A binder for this site on an Imm50 family immunity protein from Streptomyces has to cover exposed strands where aromatic rings lie beside glutamates and lysines. The rings invite nonpolar packing, but any charge or backbone polar group shielded from water needs a new partner. The binder here is a nanobody. All structures and binding effects described are computed, and none is measured.

Target sequence: MSASDWPELLTDPGAVTDLFAAAPDLADCGLFYLHVDDRETGVVTLGFELDRLPDHPLPEWTEKGLNAFEMFLSFTGVSDLRIDGWTFAPKDVVALERDPDGGMRVRISGPGECVAFGARAAGLVKAKAYLASRGE

Starting nanobody: QVQLQESGGGLVEAGGSLRLSCLGSGLTDRVYRMGWFRQAPGKEREFVASIRLLGGRTNYADSVKGRFTISRDNAKNTVYLQMSSLKPEDTAVYYCAGDRFPDDDVWGQGTQVTVSS

Modelled complex:
């Protein structure tokens, strides 16, 4: 499974494939948001940012001159959550892999940090374009 | 319920400085970015600066880069905009805003900044 195939694991892959001709490698995105909610069924929400618009942006994003994009992926039915170090530095690995029983495993790792969990389902739950500073 | 209250606006001569404050109440982990926008008469509201609440990454509009600094005091739930080298074209109502997930953004009422020549 290639780094661009992760939308196949979502309940609605079209939420991503309508925006991107090829989904971005999540390890190349900035991971800027992590939220854990363990009431009733576990939910983990991850926020990813890109310093570009998707391939098929909404017209208003282009009209407003927006140049950056963020998306939120929520994972439900979370089990076996492990957080062993966390920073906002770039990640070496962000992997979603299908389990034989129909669920998935999520693993995020970098120097001195690892987040891993199982989930029953995942979806793109919010996407937003915005204006970001360009580097010096 | 999240509420934002701006303060620190006023009248200042060109070349001067002001510090705006945005006090958040009811802030939760659903707010992930705070920022400043401004609106001059007859113009659309425009982005000025933002700061992520975790990690502290900042962004600035080109028109203010190098002159304005956004910062946060976590203990006081307050975001600041330090404005230096002010120009008459910086005259506007400045609004504080918070980006939230999954809720809609929240906005303050605005504070007037007037820069005289």
């Amino acid at each position: 499974m290639s780094a661009s195939d992760w939308p196949e694991l979502l309940t609605d892959p079209g939420a991503v494939t309508d925006l991107f001709a090829a989904a971005p490698d999540l390890a190349d995105c900035g991971l800027f948001y992590l939220h854990v909610d363990d009431r009733e069924t576990g939910v983990v929400t991850l926020g990813f940012e890109l310093d570009r618009l998707p391939d098929h942006p909404l017209p208003e994003w282009t009209e407003k001159g927006l140049n950056a994009f963020e998306m939120f992926l929520s994972f439900t039915g979370v089990s076996d959550l492990r957080i062993d170090g966390w920073t906002f530095a770039p990640k070496d690995v962000v992997a979603l892999e299908r389990d034989p029983d129909g669920g998935m495993r999520v693993r995020i790792s970098g120097p001195g940090e690892c987040v891993a969990f199982g989930a029953r389902a995942a979806g793109l739950v919010k996407a937003k374009a915005y204006l970001a500073s360009r580097g010096e | 319920q999240v509420q934002l209250q701006e303060s620190g606006g006023g009248l200042v001569e060109a070349g001067g400085s002001l510090r705006l404050s945005c006090l958040g109440s009811g802030l939760t982990d659903r707010v992930y970015r705070m920022g400043w926008f401004r609106q001059a008469p007859g113009k659309e509201r425009e982005f000025v600066a933002s700061i992520r609440l975790l990690g502290g990454r900042t962004n600035y509009a080109d028109s203010v880069k190098g002159r304005f600094t956004i910062s946060r005091d976590n203990a006081k739930n307050t975001v600041y905009l330090q404005m230096s080298s002010l120009k008459p074209e910086d005259t506007a109502v400045y609004y504080c805003a918070g980006d939230r997930f999954p809720d809609d953004d929240v906005w303050g009422q605005g504070t007037q900044v007037t820069v005289s020549s």

Numbering runs sequentially along each chain and follows no antibody scheme. All three binding loops of the nanobody (CDR1, CDR2 and CDR3) meet the target, as does part of its framework. Each candidate makes one swap in the best design so far and is compared with that design.

## Candidate 1: position 54

The CDR2 swap p.Leu54Ile leaves predicted binding about the same. Leucine rests against the target's loop residue Phe88, and isoleucine does likewise. Moving the branch point of this nonpolar side chain seems to matter little, and leucine stays.

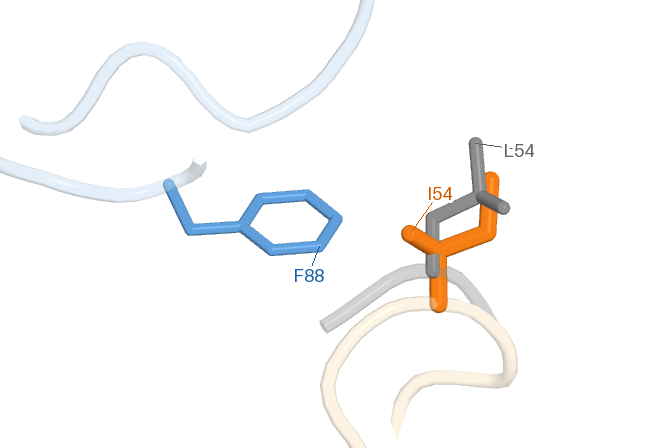
Close-up of p.Leu54Ile with target Phe88, showing the old side chain in gray, the new one in orange and the target in blue. These views use one predicted model apiece and draw its polar contacts as dashes; the description keeps to bonds found in a majority of the models.

## Candidate 2: position 101

With p.Phe101Tyr in CDR3, the nanobody is about as likely to bind, by the model. Either ring nestles among target Tyr33, Thr45, Phe72, Val125 and Lys126. The added hydroxyl finds no hydrogen-bond partner on the target here, and the swap is not kept.

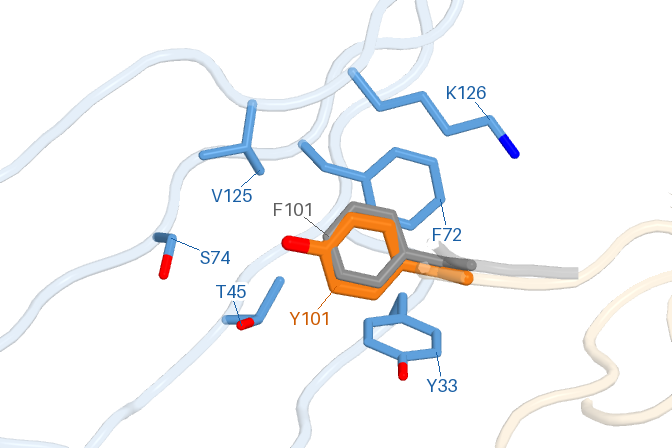
The swap p.Phe101Tyr among target Tyr33, Thr45, Phe72, Val125 and Lys126.

## Candidate 3: position 52

Predicted binding holds steady after p.Arg52His in CDR2. Arginine lies against target Phe32, forms salt bridges with Glu49 and Glu70, and hydrogen-bonds to Tyr130. The shorter histidine only grazes Phe32 and Glu49. Arginine stays, but its bonds may do little more than repay the cost of pulling charges out of water.

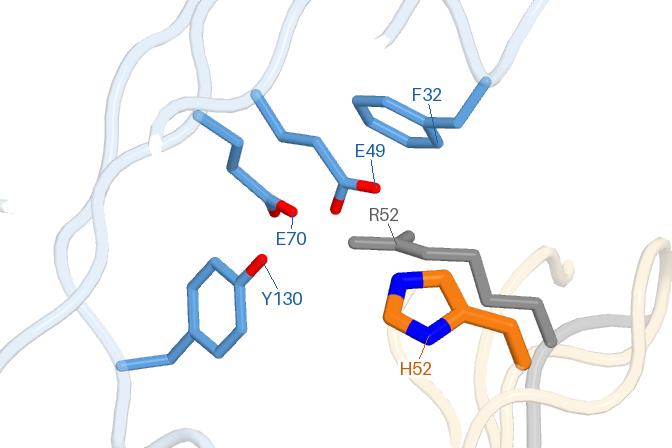
The swap p.Arg52His beside target Phe32, Glu49, Glu70 and Tyr130.

## Candidate 4: position 52

The swap p.Arg52Leu makes no clear difference to predicted binding. Leucine keeps the contact with target Phe32 but cannot make arginine's polar bonds, and binder Lys65 loses its hydrogen bond to the backbone of target Arg134. Again the charge at position 52 appears dispensable. The starting nanobody remains the best design so far.

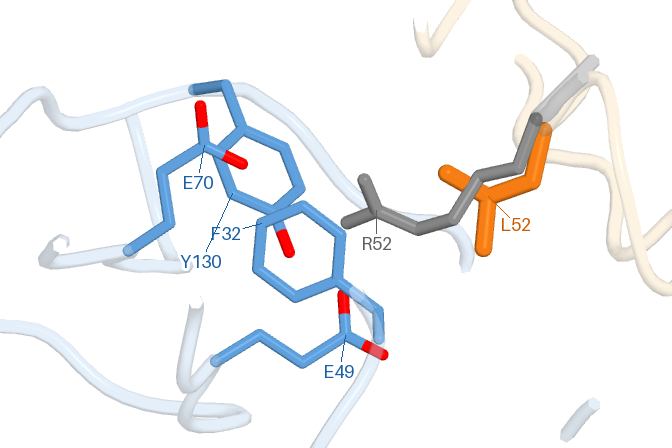
The swap p.Arg52Leu with target Phe32, Glu49, Glu70 and Tyr130.

## Candidate 5: position 54

Carrying p.Leu54Gln, the nanobody is predicted to bind better. Glutamine preserves leucine's contact with target Phe88, adds one with Tyr33, and hydrogen-bonds to the backbone of Leu34. Its amide can satisfy a strand's polar backbone, which neither leucine nor isoleucine side chains can, and this plausibly explains the gain.

CDR1 also engages: binder Asp29 makes a backbone hydrogen bond to target Tyr33 and leans on target His35, while binder Arg30 pairs with target Asp37. Binder Phe101 loses touch with target Val125. The swap is carried forward.

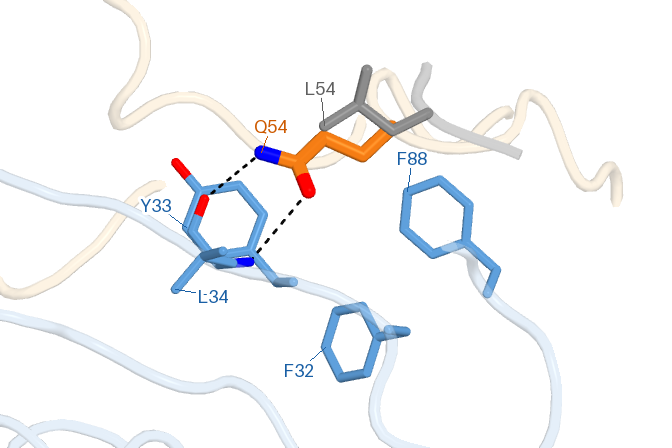
The swap p.Leu54Gln near target Phe32, Tyr33, Leu34 and Phe88.

## Candidate 6: position 29

Adding p.Asp29Pro in CDR1 makes the design more likely to bind, by the model. Proline retains the backbone hydrogen bond to target Tyr33 and the packing against target His35, but gives up aspartate's hydrogen bond to that histidine. Binder Phe101 also loses a contact with it.

The contacts alone do not explain the gain. Proline restricts backbone rotation, so it may hold the loop in a shape that already fits. Pro29 joins Gln54 in the best design so far.

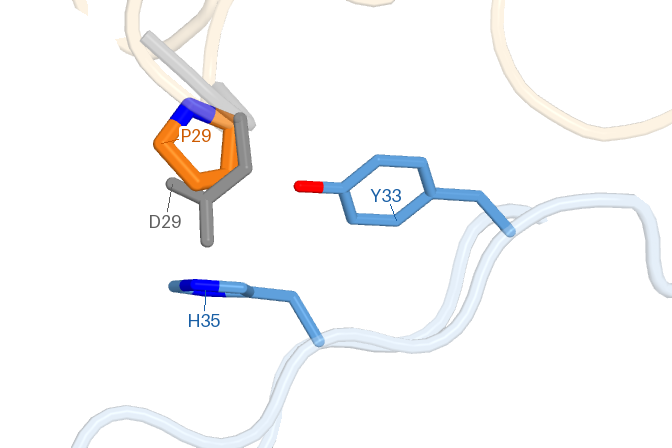
The swap p.Asp29Pro beside target Tyr33 and His35.

## Candidate 7: position 52

The p.Arg52Tyr candidate is predicted to bind far worse. Tyrosine still meets target Phe32 and hydrogen-bonds to Tyr130, but a hydrogen bond to Glu49 replaces the salt bridges to Glu49 and Glu70. Elsewhere, binder Asp103 gains a backbone hydrogen bond to target Lys126.

Lost charge is an unconvincing explanation, since histidine and leucine are tolerated in the starting design. The long, rigid aromatic side chain may instead fit awkwardly, although the contacts do not show this. Arginine stays.

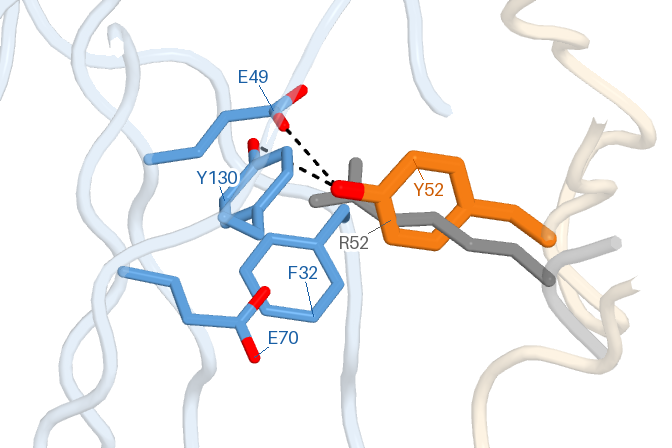
The swap p.Arg52Tyr among target Phe32, Glu49, Glu70 and Tyr130.

## Candidate 8: position 101

Made alongside Pro29 and Gln54, p.Phe101Tyr improves predicted binding. Phenylalanine here touches target Tyr33, Thr45, Phe72 and Lys126. Tyrosine keeps these neighbors, recovers Val125, and adds a hydrogen bond to Tyr33.

The same swap is neutral in candidate 2. Both swaps adopted since then contact target Tyr33, so they may help position it for the new bond. A swap's value can depend on its surroundings, and this time Tyr101 is kept.

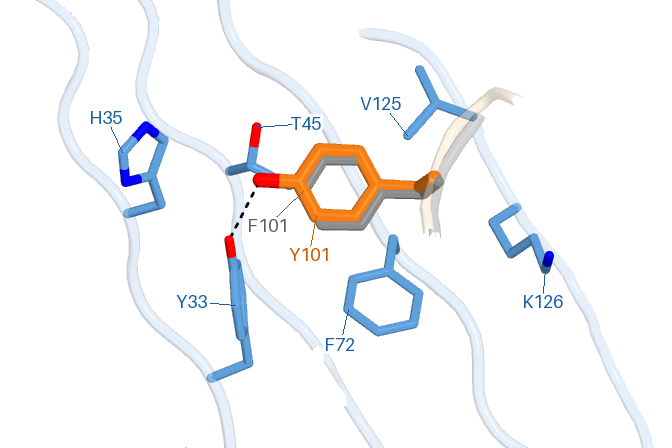
The swap p.Phe101Tyr with target Tyr33, His35, Thr45, Phe72, Val125 and Lys126.

## Candidate 9: position 32

After p.Tyr32Glu in CDR1, predicted binding is essentially unchanged. Glutamate still lies against target Tyr33 and Phe72, but replaces tyrosine's hydrogen bond to target Glu70 with a nearby like charge. Binder Tyr101 gains a hydrogen bond to target His35 and loses contact with Val125. That new bond might offset the repulsion, but the swap is not adopted.

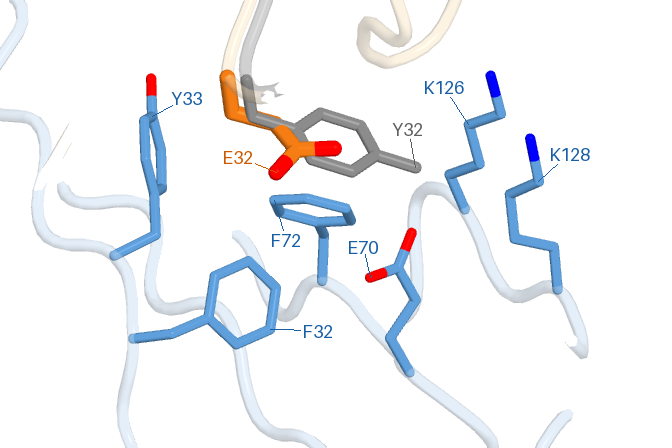
The swap p.Tyr32Glu near target Phe32, Tyr33, Glu70 and Phe72.

## Candidate 10: position 100

By the model, p.Arg100Asp in CDR3 leaves the nanobody less likely to bind. Both residues hydrogen-bond to target Lys126 through their backbone. Binder Tyr101 trades target Val125 for His35, just as in the neutral candidate 9, so the contacts offer no clear cause. Perhaps another negative charge unsettles a loop already rich in aspartate. Arginine is retained.

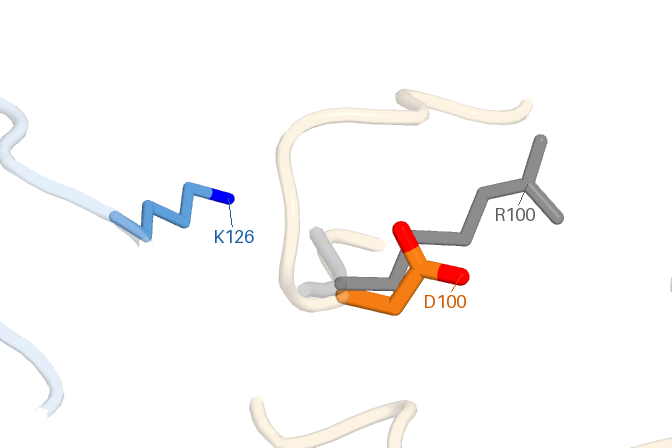
The swap p.Arg100Asp beside target Lys126.

## Candidate 11: position 102

With p.Pro102Tyr in CDR3, the design is predicted to bind worse. Proline only brushes target Val125, whereas tyrosine presses against it and hydrogen-bonds to target Ser74. Meanwhile, binder Tyr101 exchanges its Val125 contact for a hydrogen bond to target His35, and binder Arg30 approaches the like-charged target Arg39. The new contacts may be worth less than proline's restraint on the loop, and the swap is dropped.

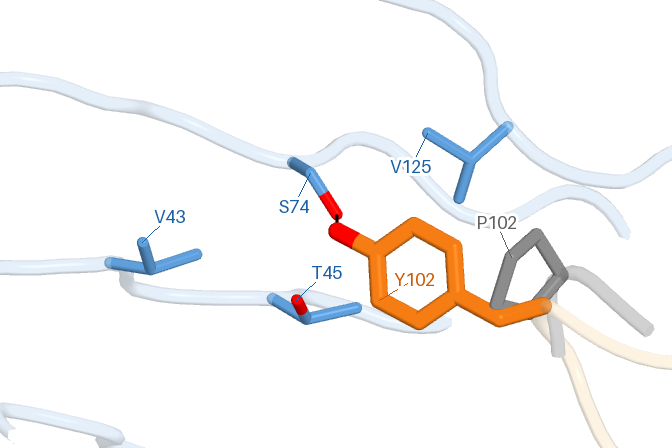
The swap p.Pro102Tyr with target Val43, Thr45, Ser74 and Val125.

## Candidate 12: position 59

The CDR2 swap p.Asn59Asp has little effect on predicted binding. Both residues sit against target Ala132 and hydrogen-bond to the backbone of Ser133. Their similar shapes seem to serve equally well, whatever the charge. Asparagine remains.

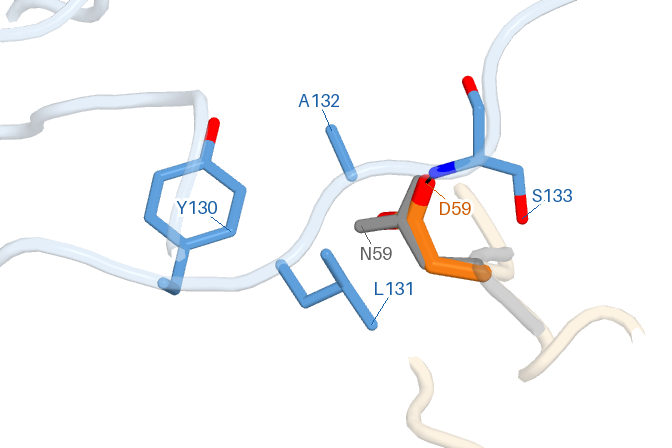
The swap p.Asn59Asp along target Tyr130, Leu131, Ala132 and Ser133.

## Candidate 13: position 102

Binding becomes less likely, by the model, with p.Pro102Leu. Leucine makes fuller contact with target Val125 than proline does, but neighboring binder Tyr101 loses both that valine and its hydrogen bond to target Tyr33. Two different replacements now suggest that proline supports the shape of CDR3, and it stays.

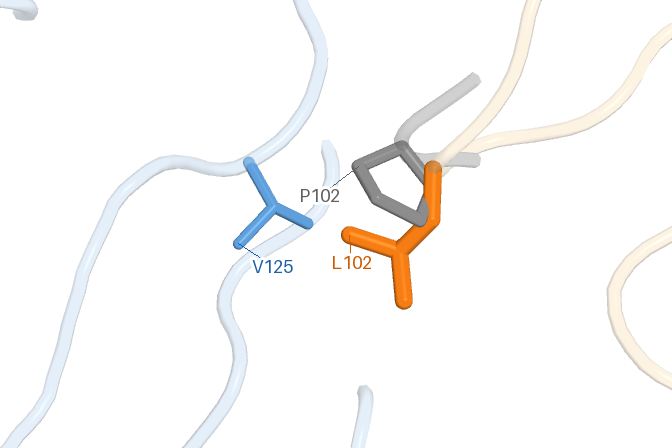
The swap p.Pro102Leu beside target Val125.

## Candidate 14: position 58

The p.Thr58Arg candidate is predicted to bind about as well as the best design so far. At this CDR2 position, either residue merely skims target Ser133. The added charge finds no partner, and the swap is set aside.

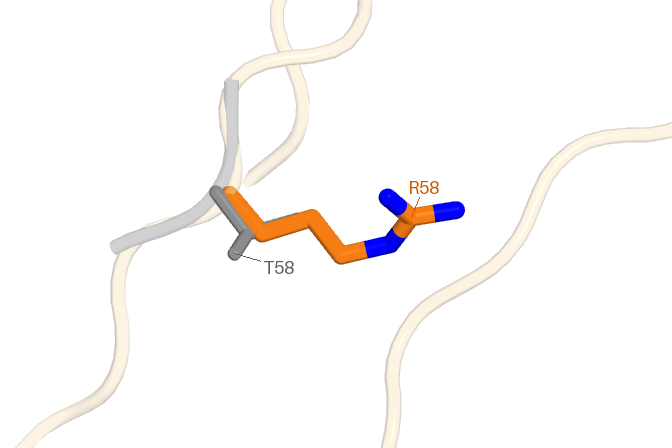
The swap p.Thr58Arg, with no target residue close enough to be drawn.

## Candidate 15: position 52

Introducing p.Arg52Pro leaves the design about as likely to bind, by the model. Proline loses all of arginine's steady target contacts, but other residues adjust. Binder Tyr32 settles against target Phe32, and binder Gly55 forms a backbone-to-backbone hydrogen bond with that same residue. Binder Arg57 switches its salt bridge from target Glu49 to Asp51. These shifts may compensate for the loss, but the swap is not kept.

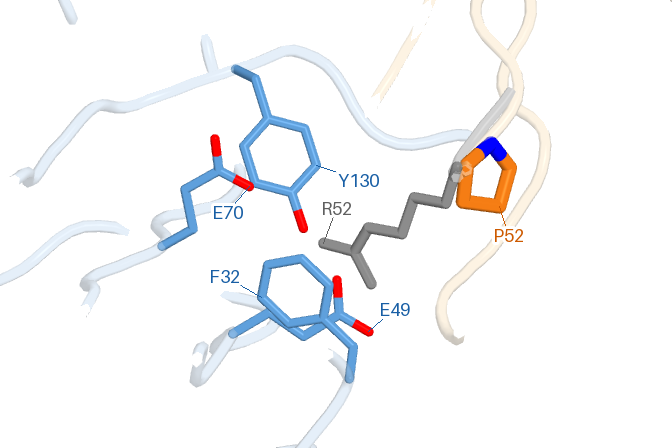
The swap p.Arg52Pro near target Phe32, Glu49, Glu70 and Tyr130.

## Candidate 16: position 55

Predicted binding scarcely moves with p.Gly55Ala in CDR2. Glycine hardly reaches target Phe88, while alanine nestles against both Phe32 and Phe88. Binder Tyr32 also gains contact with target Phe32, and binder Tyr101 loses target Val125. There seems to be room for a methyl group but no net benefit, so glycine stays.

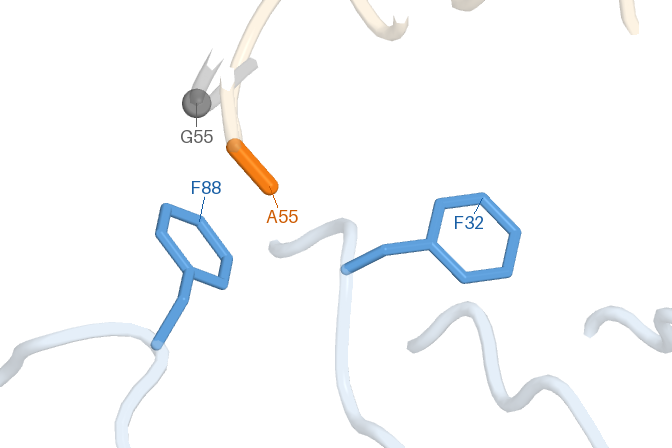
The swap p.Gly55Ala with target Phe32 and Phe88.

## Candidate 17: position 55

The swap p.Gly55Phe makes the nanobody far less likely to bind, by the model. Like alanine, phenylalanine contacts target Phe32 and Phe88. However, binder Pro29 loses its backbone hydrogen bond to target Tyr33 and its packing against His35, and binder Gln54 also parts from Tyr33. The large ring probably wedges these residues away from the target. The swap is rejected.

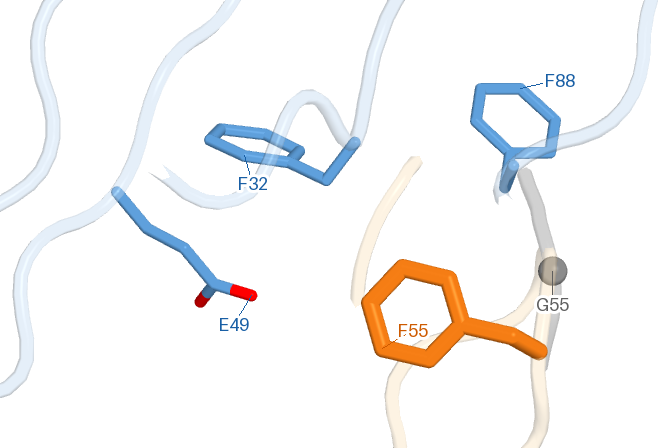
The swap p.Gly55Phe near target Phe32, Glu49 and Phe88.

## What this target wants

The best design overall is candidate 8, which combines p.Leu54Gln, p.Asp29Pro and p.Phe101Tyr. It is predicted to bind far better than the starting nanobody, and its interface is modelled with confidence.

Final nanobody: QVQLQESGGGLVEAGGSLRLSCLGSGLTPRVYRMGWFRQAPGKEREFVASIRLQGGRTNYADSVKGRFTISRDNAKNTVYLQMSSLKPEDTAVYYCAGDRYPDDDVWGQGTQVTVSS

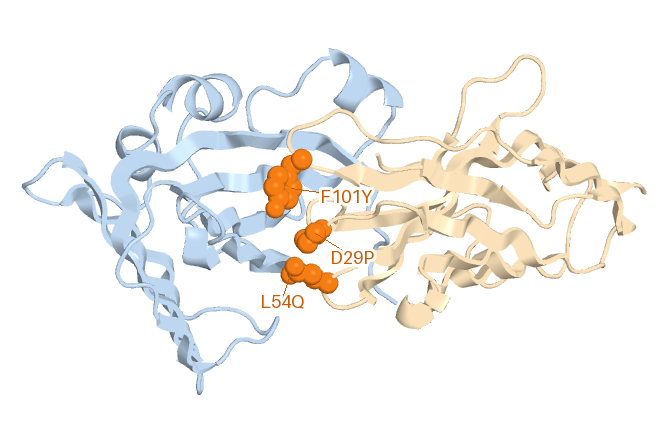
The whole final complex, with the target in pale blue, the binder in pale orange and the side chains that differ from the start as orange spheres.

The predictions favor a binder that gathers all three loops around target Tyr33, pairing close packing with hydrogen bonds. On the binder, that means proline at 29, a glutamine at 54 that reaches the target's backbone, and, with those in place, a tyrosine at 101 that offers both a ring and a hydroxyl.

Around this center, binder Arg33 and Arg57 pair with target Glu70 and Glu49, while binder Asp99 and Asp105 meet the target's lysines, although no candidate tests their worth. Binder positions 32, 58 and 59 accept the one alternative tried at each. Position 52 accepts histidine, leucine or proline despite arginine's extensive bonding.

The predictions also favor keeping binder Pro102 and a small residue at 55, and avoiding tyrosine at 52 and aspartate at 100. Added bulk appears a poor trade when it wins a local contact but disturbs the residues gathered around target Tyr33.